Reading a nanobody interface on cytidine deaminase

A tyrosine on one strand of cytidine deaminase offers a binder two things: an aromatic ring to lean on and a backbone to pair with. This enzyme is our target, and the binder is a nanobody of 123 residues. No design here has been made or tested, so all structures and binding effects are predictions.

Target sequence: MEGSGQHPLPAVPPGQPQGDHLQLLLRRSREAKNCAYCPYSQFPVGAALLTAGGEIFSGCNVENACYSLGMCAERAAIQKAISEGHTSFRAMAIASDMGDHFITPCGACRQVMREFGTDWDVYLTKADGTYIVKRLEELLPLSFGPEDLKKV

Starting nanobody: EVQLVESGGGLVQAGGSLRLSCAASGFTSSSLLSGWYRQAPGKQRVVVASILGWVFTSYSNSVKGRFTISRDNAKNTVYLQMNSLKPEDTAVYYCAKSDDEIYSEENREFKYWGQGTQVTVSS

The predicted pose of the binder on its target:
């Protein structure tokens, strides 16, 4: 069971599952985590991004000996989607090995996500498979975005 | 403190449409799991549709393709658009919300319920 009344996905042929996209999104984020390159932190993170068209793009963190050059999983997933021509996003799931807290994106990643809108949801997970849901607006309130540059 | 108020019920002929609304107040998050249940006379309350966040919906097989759940976060309101109504859709419809932001693949529970709104579909 899937789809949204406010942002419905296109109709699919008979026999298509409803609601399966969330479980798939969560699974894809965990699978992406396993690809992380994180020798310095040993903290693998995966992200899976759902586009408005129903496609899923995943990414993992890629660290660098020059720490400021590291790439977070969230940004990797977004860059991959953009490279394939997708700029409208609905949801992202983020996975880590963290067992005692729900993983959250860093401030820089929140700003990158904000560039593509405030009205999509982020699924923040723990290693045991539990999750919470936050709107991007909740994760980066009073944020600066593209519409603010149009006023300048 | 917490309130759910349904509206939009009524009498409609078979094949017609209705849109139910559930206005929520007193909740700390607009992204909580929300849903619609219905109870026909003499029967148990059963799930009709649910929505988590903005994207992920679920429908019972009896309404799939005819009903659409949606939400308007700015108004803290959840909707049920009911099309191609049948006499067997006659029931009291209840809005529901969870009390917990923590979810799992297997456990999505509702705690808060509205008072219900009557939908009657005539043949």
């Amino acid at each position: 069971m899937e789809g949204s009344g406010q942002h419905p996905l296109p109709a699919v042929p008979p026999g298509q599952p409803q609601g399966d996209h969330l479980q798939l999104l969560l699974r894809r984020s965990r699978e992406a985590k396993n690809c992380a390159y994180c020798p310095y932190s040993q903290f693998p993170v995966g992200a899976a991004l759902l586009t408005a068209g129903g496609e899923i793009f995943s990414g993992c963190n890629v660290e660098n000996a020059c720490y400021s050059l590291g790439m977070c999983a969230e940004r990797a997933a977004i860059q991959k989607a953009i490279s394939e021509g997708h700029t409208s996003f609905r949801a992202m799931a983020i996975a880590s090995d963290m067992g005692d807290h729900f993983i959250t994106p860093c401030g820089a990643c929140r700003q990158v996500m904000r560039e593509f809108g405030t009205d999509w949801d982020v699924y923040l997970t723990k290693a045991d498979g539990t999750y919470i849901v936050k709107r991007l607006e909740e994760l980066l309130p009073l944020s600066f975005g593209p519409e603010d540059l149009k006023k300048v | 403190e917490v309130q759910l108020v349904e509206s939009g019920g009524g009498l409609v002929q078979a094949g017609g449409s209705l849109r139910l609304s559930c206005a929520a107040s007193g909740f700390t998050s607009s992204s909580l799991l929300s849903g619609w249940y219905r109870q026909a006379p003499g029967k148990q309350r059963v799930v009709v549709a649910s929505i988590l966040g903005w994207v992920f919906t679920s429908y019972s097989n009896s309404v799939k393709g005819r009903f659409t759940i949606s939400r308007d976060n700015a108004k803290n309101t959840v909707y049920l658009q009911m099309n191609s109504l049948k006499p067997e859709d006659t029931a009291v419809y209840y809005c529901a919300k969870s009390d917990d932001e923590i979810y799992s693949e297997e456990n999505r529970e509702f705690k808060y319920w509205g008072q219900g709104t009557q939908v009657t579909v005539s043949s």

Numbering runs sequentially along each chain and follows no antibody scheme. In the starting model, that tyrosine, target Tyr131, pairs with Tyr103 in the binder's CDR3 loop. In CDR2, binder Phe56 sits among target His21, Leu22, Leu50, Ala91 and Tyr123. Each step makes three swaps in the parent, the best design so far, so an outcome belongs to the whole set.

Q: Which tag fits the predicted binding of the S30T, F56Q, E105R variant: better, worse or tie?

A: Worse, by a wide margin. In the parent, binder Ser30 in CDR1 grazes target Arg135 and Glu138, Phe56 occupies its largely hydrophobic patch, and binder Glu105 rests on target Gln23. Trading the ring for a polar amide may be costly, but the variant cannot be placed reliably, so the cause is uncertain.

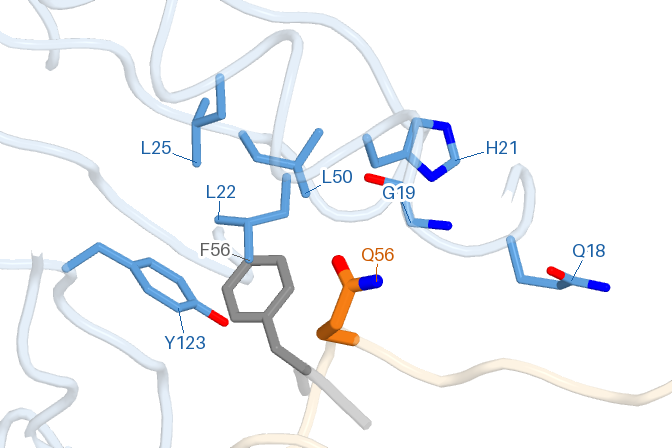
F56Q near target His21, Leu22 and Tyr123, with the old side chain gray, the new one orange and target residues blue. The close-ups each come from a single predicted structure, whose polar contacts are dashed; some don't hold up in repeat predictions, and the text doesn't count them.

Q: Before F56Q, T57Y and E101G go on the order sheet, are they predicted to hurt binding?

A: No, they are essentially neutral, and the parent stays. Binder Gln56 leaves the hydrophobic patch, and Gly101 in CDR3 loses the salt bridge to target Lys134. However, the pose moves: binder Tyr57 lies against target Gln18, binder Val55 reaches target Leu22, and binder Ser31 hydrogen-bonds to target Asp121. These gains may offset the losses.

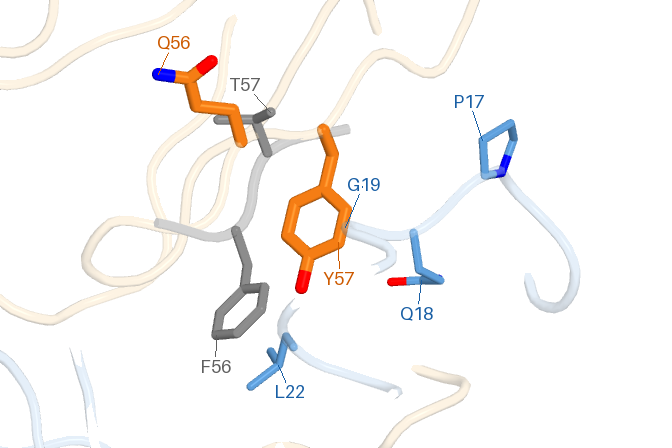
F56Q and T57Y near target Gln18, Gly19 and Leu22, with the old binder overlaid on the new pose.

Q: Is F56W with S58M and I102Y a predicted upgrade?

A: No, a steep downgrade. Larger rings replace binder Phe56 and Ile102, the latter normally against target Phe102 and Thr130, while binder Ser58 has no lasting contact to lose. Crowding is possible, but no dependable pose emerges to show it.

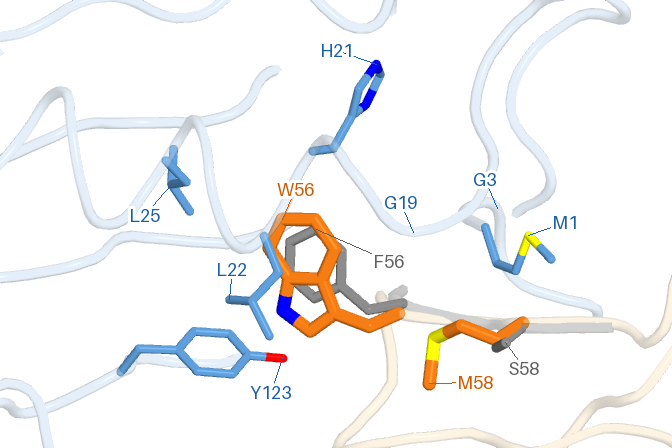
F56W and S58M overlaid on the earlier pose, near target His21, Leu22 and Tyr123.

Q: How do W54Y, S58F and E109P alter modelled recognition of the target?

A: Recognition improves, and this becomes the parent. In a shifted pose, binder Tyr54 keeps the backbone hydrogen bond to target Asp121 and leans on target Arg135 instead of Asp119 and Asp121. Binder Phe58 gains target Pro17, a plausible benefit because aromatic rings stack well on proline. Binder Pro109 only brushes target Pro14.

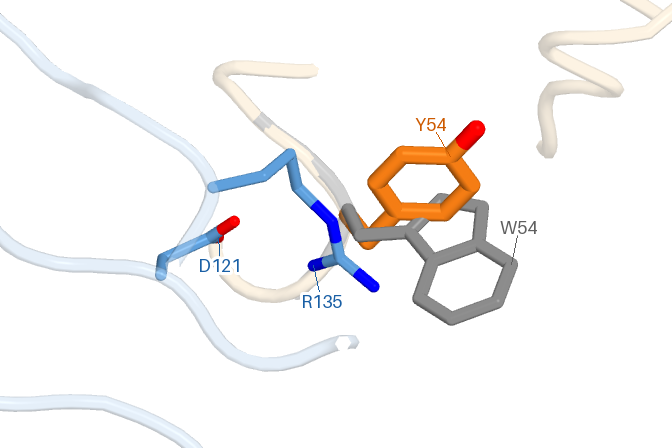
W54Y beside target Asp121 and Arg135, with the old binder overlaid on the new pose.

Q: Excuse the basic question, but what do L52I, F58V and I102L do to predicted affinity?

A: They reduce it. Binder Leu52 in CDR2 spans target Tyr123, Tyr131 and Val133, whereas isoleucine keeps only Tyr131. Binder Val58 loses target Pro17, and Leu102 keeps its predecessor's contacts. The thinner CDR2 packing seems to outweigh gains elsewhere in the shifted pose.

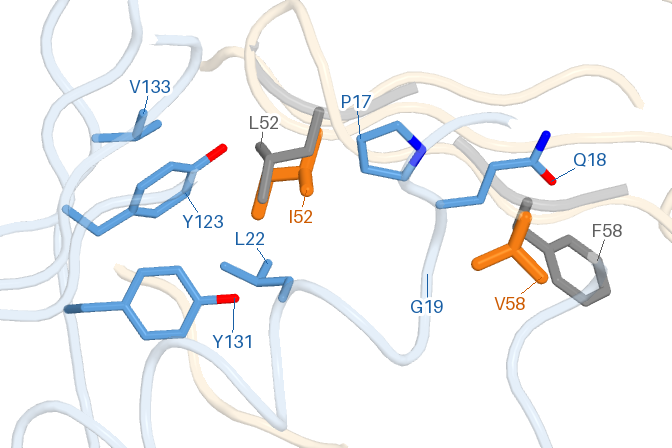
L52I and F58V near target Pro17, Tyr123, Tyr131 and Val133.

Q: How is the S31N, L52M, R108L variant expected to bind compared with the parent?

A: More tightly, so it takes over as parent. The pose adjusts, and binder Asn31 in CDR1 hydrogen-bonds to the backbone of target Val133, which serine only skims. Flexible Met52 lies against target Tyr123 and Tyr131 and adds a backbone hydrogen bond to Tyr123. Binder position 108 stays peripheral, so the new bonds are the likelier explanation.

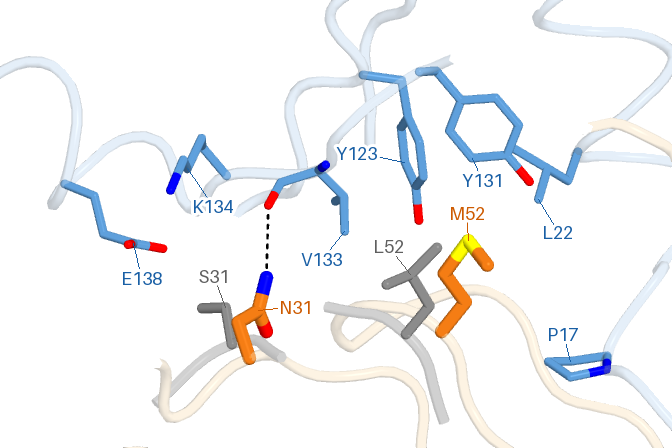
L52M and S31N near target Tyr123, Tyr131 and Val133.

Q: Better, worse or tie: what is the prediction for I51K, Y54R and Y103F?

A: Worse. Binder Arg54 gains a hydrogen bond to the backbone of target Asp119 but puts positive charge beside target Arg135, probably an unfavorable trade. Binder Lys51 hardly reaches the target, and Phe103 preserves the pairing with target Tyr131. Binder Asn31, Met52 and Glu101 also lose their polar links.

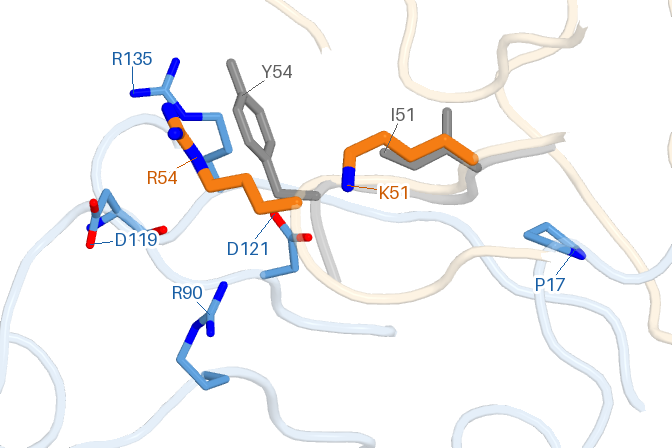
Y54R and I51K near target Pro17, Asp119, Asp121 and Arg135.

Q: Before we order L33W, Y54R and F56R, should we expect them to hurt binding?

A: Yes, predicted binding suffers badly. Binder Leu33 has no stable contact in the parent, but Tyr54 faces target Arg135 and Phe56 faces several target leucines. Neither setting seems suited to arginine, though without a trustworthy pose this remains inference.

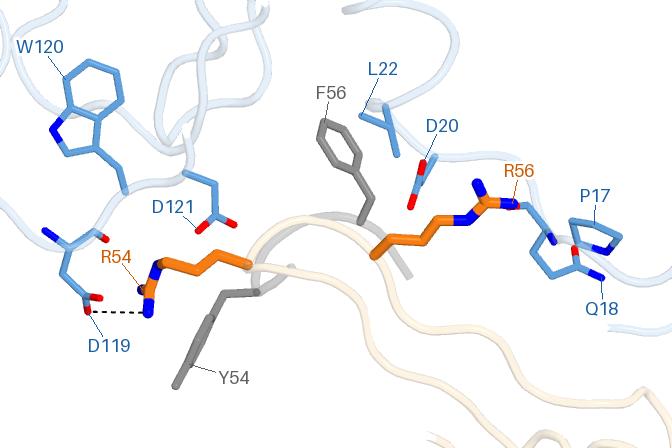
F56R and Y54R near target Leu22, Asp119 and Asp121.

Q: Is N31W with F56W and P109L a computed upgrade?

A: No, a large downgrade. Binder Trp31 loses asparagine's bond to target Val133 and finds no replacement. Trp56 keeps most of the hydrophobic patch but drops target Ala91, while binder Leu109 merely grazes the target's N-terminal stretch. The pose shifts, and the bond from binder Met52 to target Tyr123 also goes. Added bulk appears to buy little here.

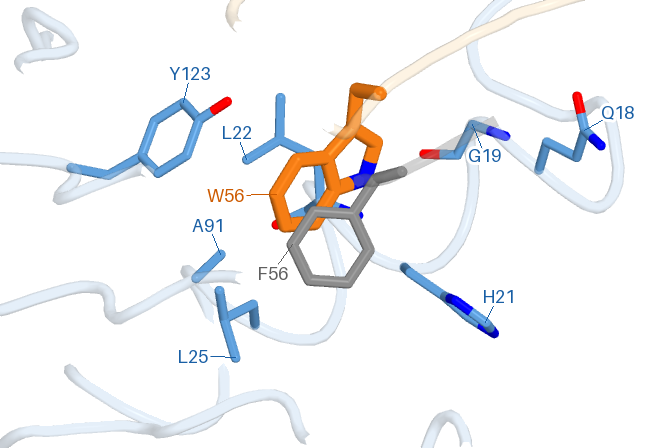
F56W among target His21, Leu22, Leu25, Ala91 and Tyr123.

Q: How do Y103P, E105D and E106R alter predicted recognition?

A: Recognition worsens sharply. Proline lacks a backbone NH, which may explain why binder Pro103 no longer pairs with target Tyr131; binder Ile102 takes that role as the pose shifts. Binder Asp105 loses target Gln23 and the parent's salt bridge to target Arg30, and Arg106 finds no lasting partner. Polar links from binder Asn31, Met52 and Glu101 disappear too.

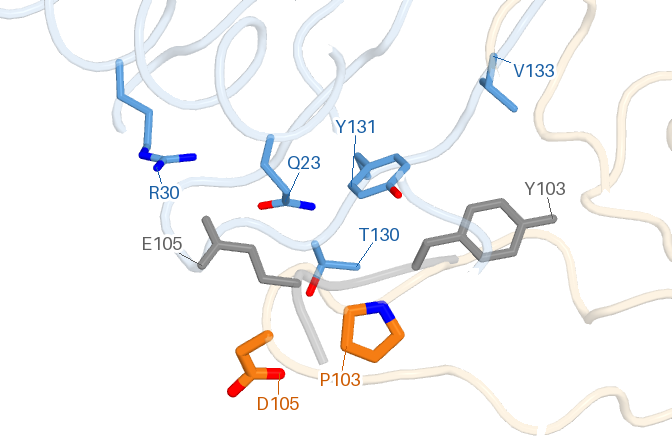
Y103P and E105D near target Gln23, Arg30 and Tyr131.

Q: What do Y54F, E105Q and L108I do to computed affinity?

A: They lower it. Binder Phe54 keeps tyrosine's contacts, but neutral Gln105 gives up the salt bridge to target Arg30, and Ile108 loses a faint touch on target Gln16. Binder Met52 again loses its hydrogen bond. The missing polar links may contribute, although none is tested alone.

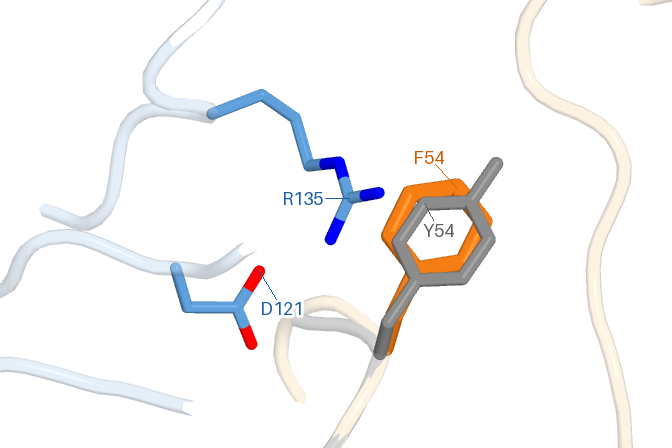
Y54F beside target Asp121 and Arg135.

Q: How does the Y54W, N107D, L108M variant bind in the model, compared with the parent?

A: More weakly. Binder Trp54 still meets target Asp121 and Arg135, and CDR3 positions 107 and 108 touch the target's N-terminal loop only lightly, before and after. The contacts do not explain this drop.

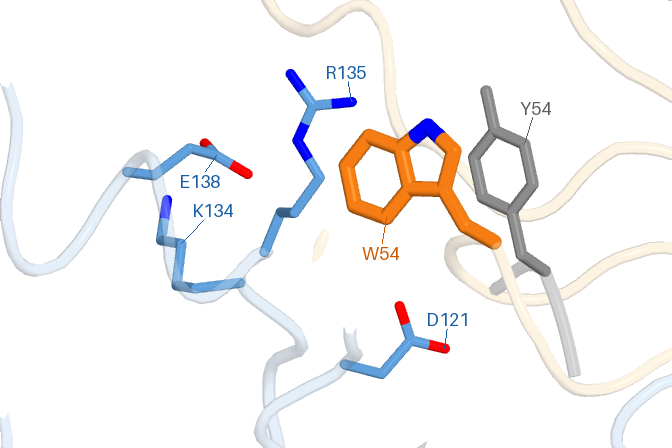
Y54W near target Asp121, Lys134, Arg135 and Glu138.

Q: Which predicted tag suits Y54W, S104T and N107D: better, worse or tie?

A: Worse, and greatly so. As the pose moves, binder Trp54 settles against target Asp121, giving up tyrosine's packing on target Arg135. Binder Thr104 and Asp107 make only glancing contacts, like the residues they replace. Suspicion falls on the larger ring, but the contact changes are modest for such a loss.

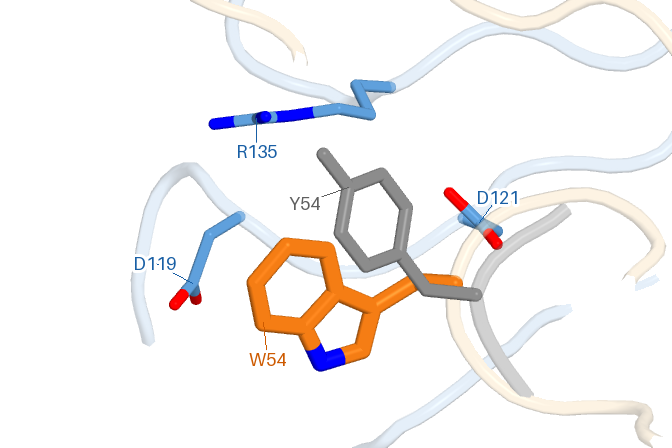
Y54W near target Asp119, Asp121 and Arg135.

Q: Before S104T, E105D and N107D join the order sheet, do they hurt predicted binding?

A: No, they help, and this is the new parent. Binder Thr104 makes a backbone hydrogen bond to target Tyr131, while Asp107 bonds to the backbone of target Gly15 and rests on Gln16. Binder Leu33, Ser50 and Met52 also engage that target loop. These gains apparently outweigh losing the salt bridge from binder position 105 and Met52's hydrogen bond. The previous step shares two of these swaps, so their value seems to depend on binder positions 54 and 105, either or both.

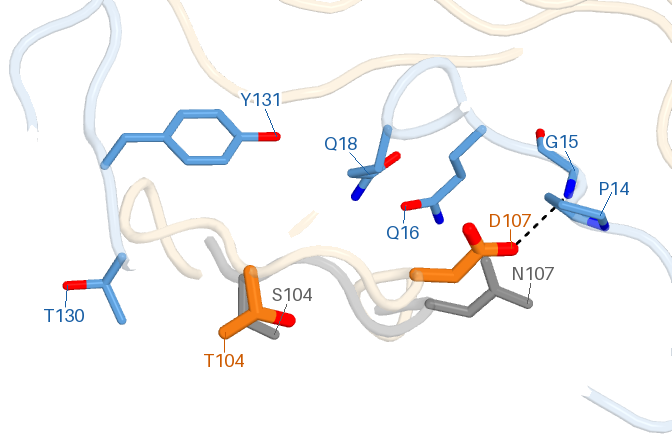
N107D and S104T near target Gly15, Gln16 and Tyr131, with the old binder overlaid on the new pose.

Q: Is M52L with I102R and Y103W a modelled upgrade?

A: No, a severe downgrade, with no reliable placement. In the parent, binder Met52 bridges the target's loop and tyrosines, Ile102 meets target Phe102, and Tyr103 lies on target Tyr131 and Val133. Earlier parents accommodate Leu52, so the added charge or bulk in CDR3 is a reasonable suspect.

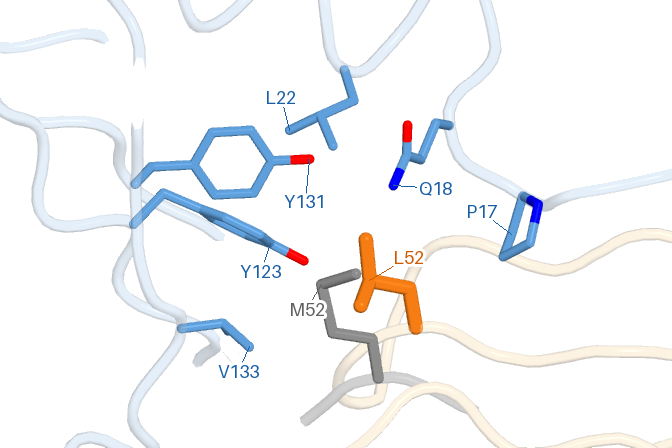
M52L near target Pro17, Leu22, Tyr123 and Tyr131.

Q: How do L33I, Y103D and D105E alter computed recognition?

A: Recognition becomes much worse, and no convincing pose emerges. In the parent, binder Leu33 rests on target Gln16, and Asp105 is marginal. Glu105 works in earlier parents, whereas aspartate at binder position 103 removes a ring from target Tyr131 and Val133, which may be the main cost.

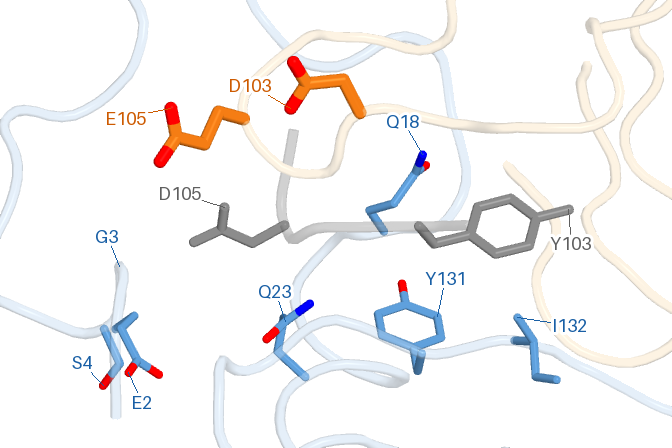
Y103D and D105E overlaid on the earlier pose, near target Gln18, Gln23 and Tyr131.

The best design overall is the parent produced by S104T, E105D and N107D, which also carries S31N, L52M, W54Y, S58F, R108L and E109P. It is predicted to bind far better than the start, with a confidently modelled interface.

Final nanobody: EVQLVESGGGLVQAGGSLRLSCAASGFTSSNLLSGWYRQAPGKQRVVVASIMGYVFTFYSNSVKGRFTISRDNAKNTVYLQMNSLKPEDTAVYYCAKSDDEIYTDEDLPFKYWGQGTQVTVSS

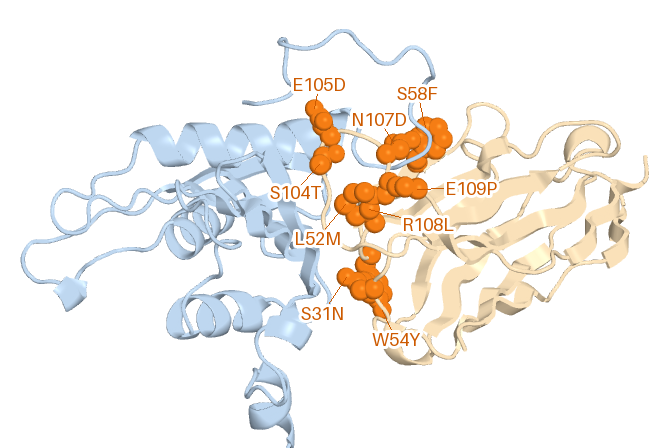
The whole final complex, with the target pale blue, the binder pale orange and side chains that differ from the start as orange spheres.

The predictions favor a binder with a hydrophobic CDR2: Phe56 against target Leu22, Leu25 and Leu50, flexible Met52 against target Tyr123 and Tyr131, Tyr54 beside target Arg135, and aromatic Phe58 on target Pro17. In CDR3 they favor aliphatic Ile102 and an aromatic residue at 103 whose backbone pairs with target Tyr131. Small polar residues complete the interface, with binder Asn31, Thr104 and Asp107 bonding to target Val133, Tyr131 and Gly15, respectively.

They disfavor designs with arginine at binder position 54 or a return to tryptophan there, tryptophan or arginine at 56, tyrosine or arginine at 102, and proline, aspartate or tryptophan at 103, though each warning comes from grouped swaps. Individual salt bridges look negotiable. What this target appears to reward is well-fitted packing, backed by hydrogen bonds to its strand and N-terminal loop.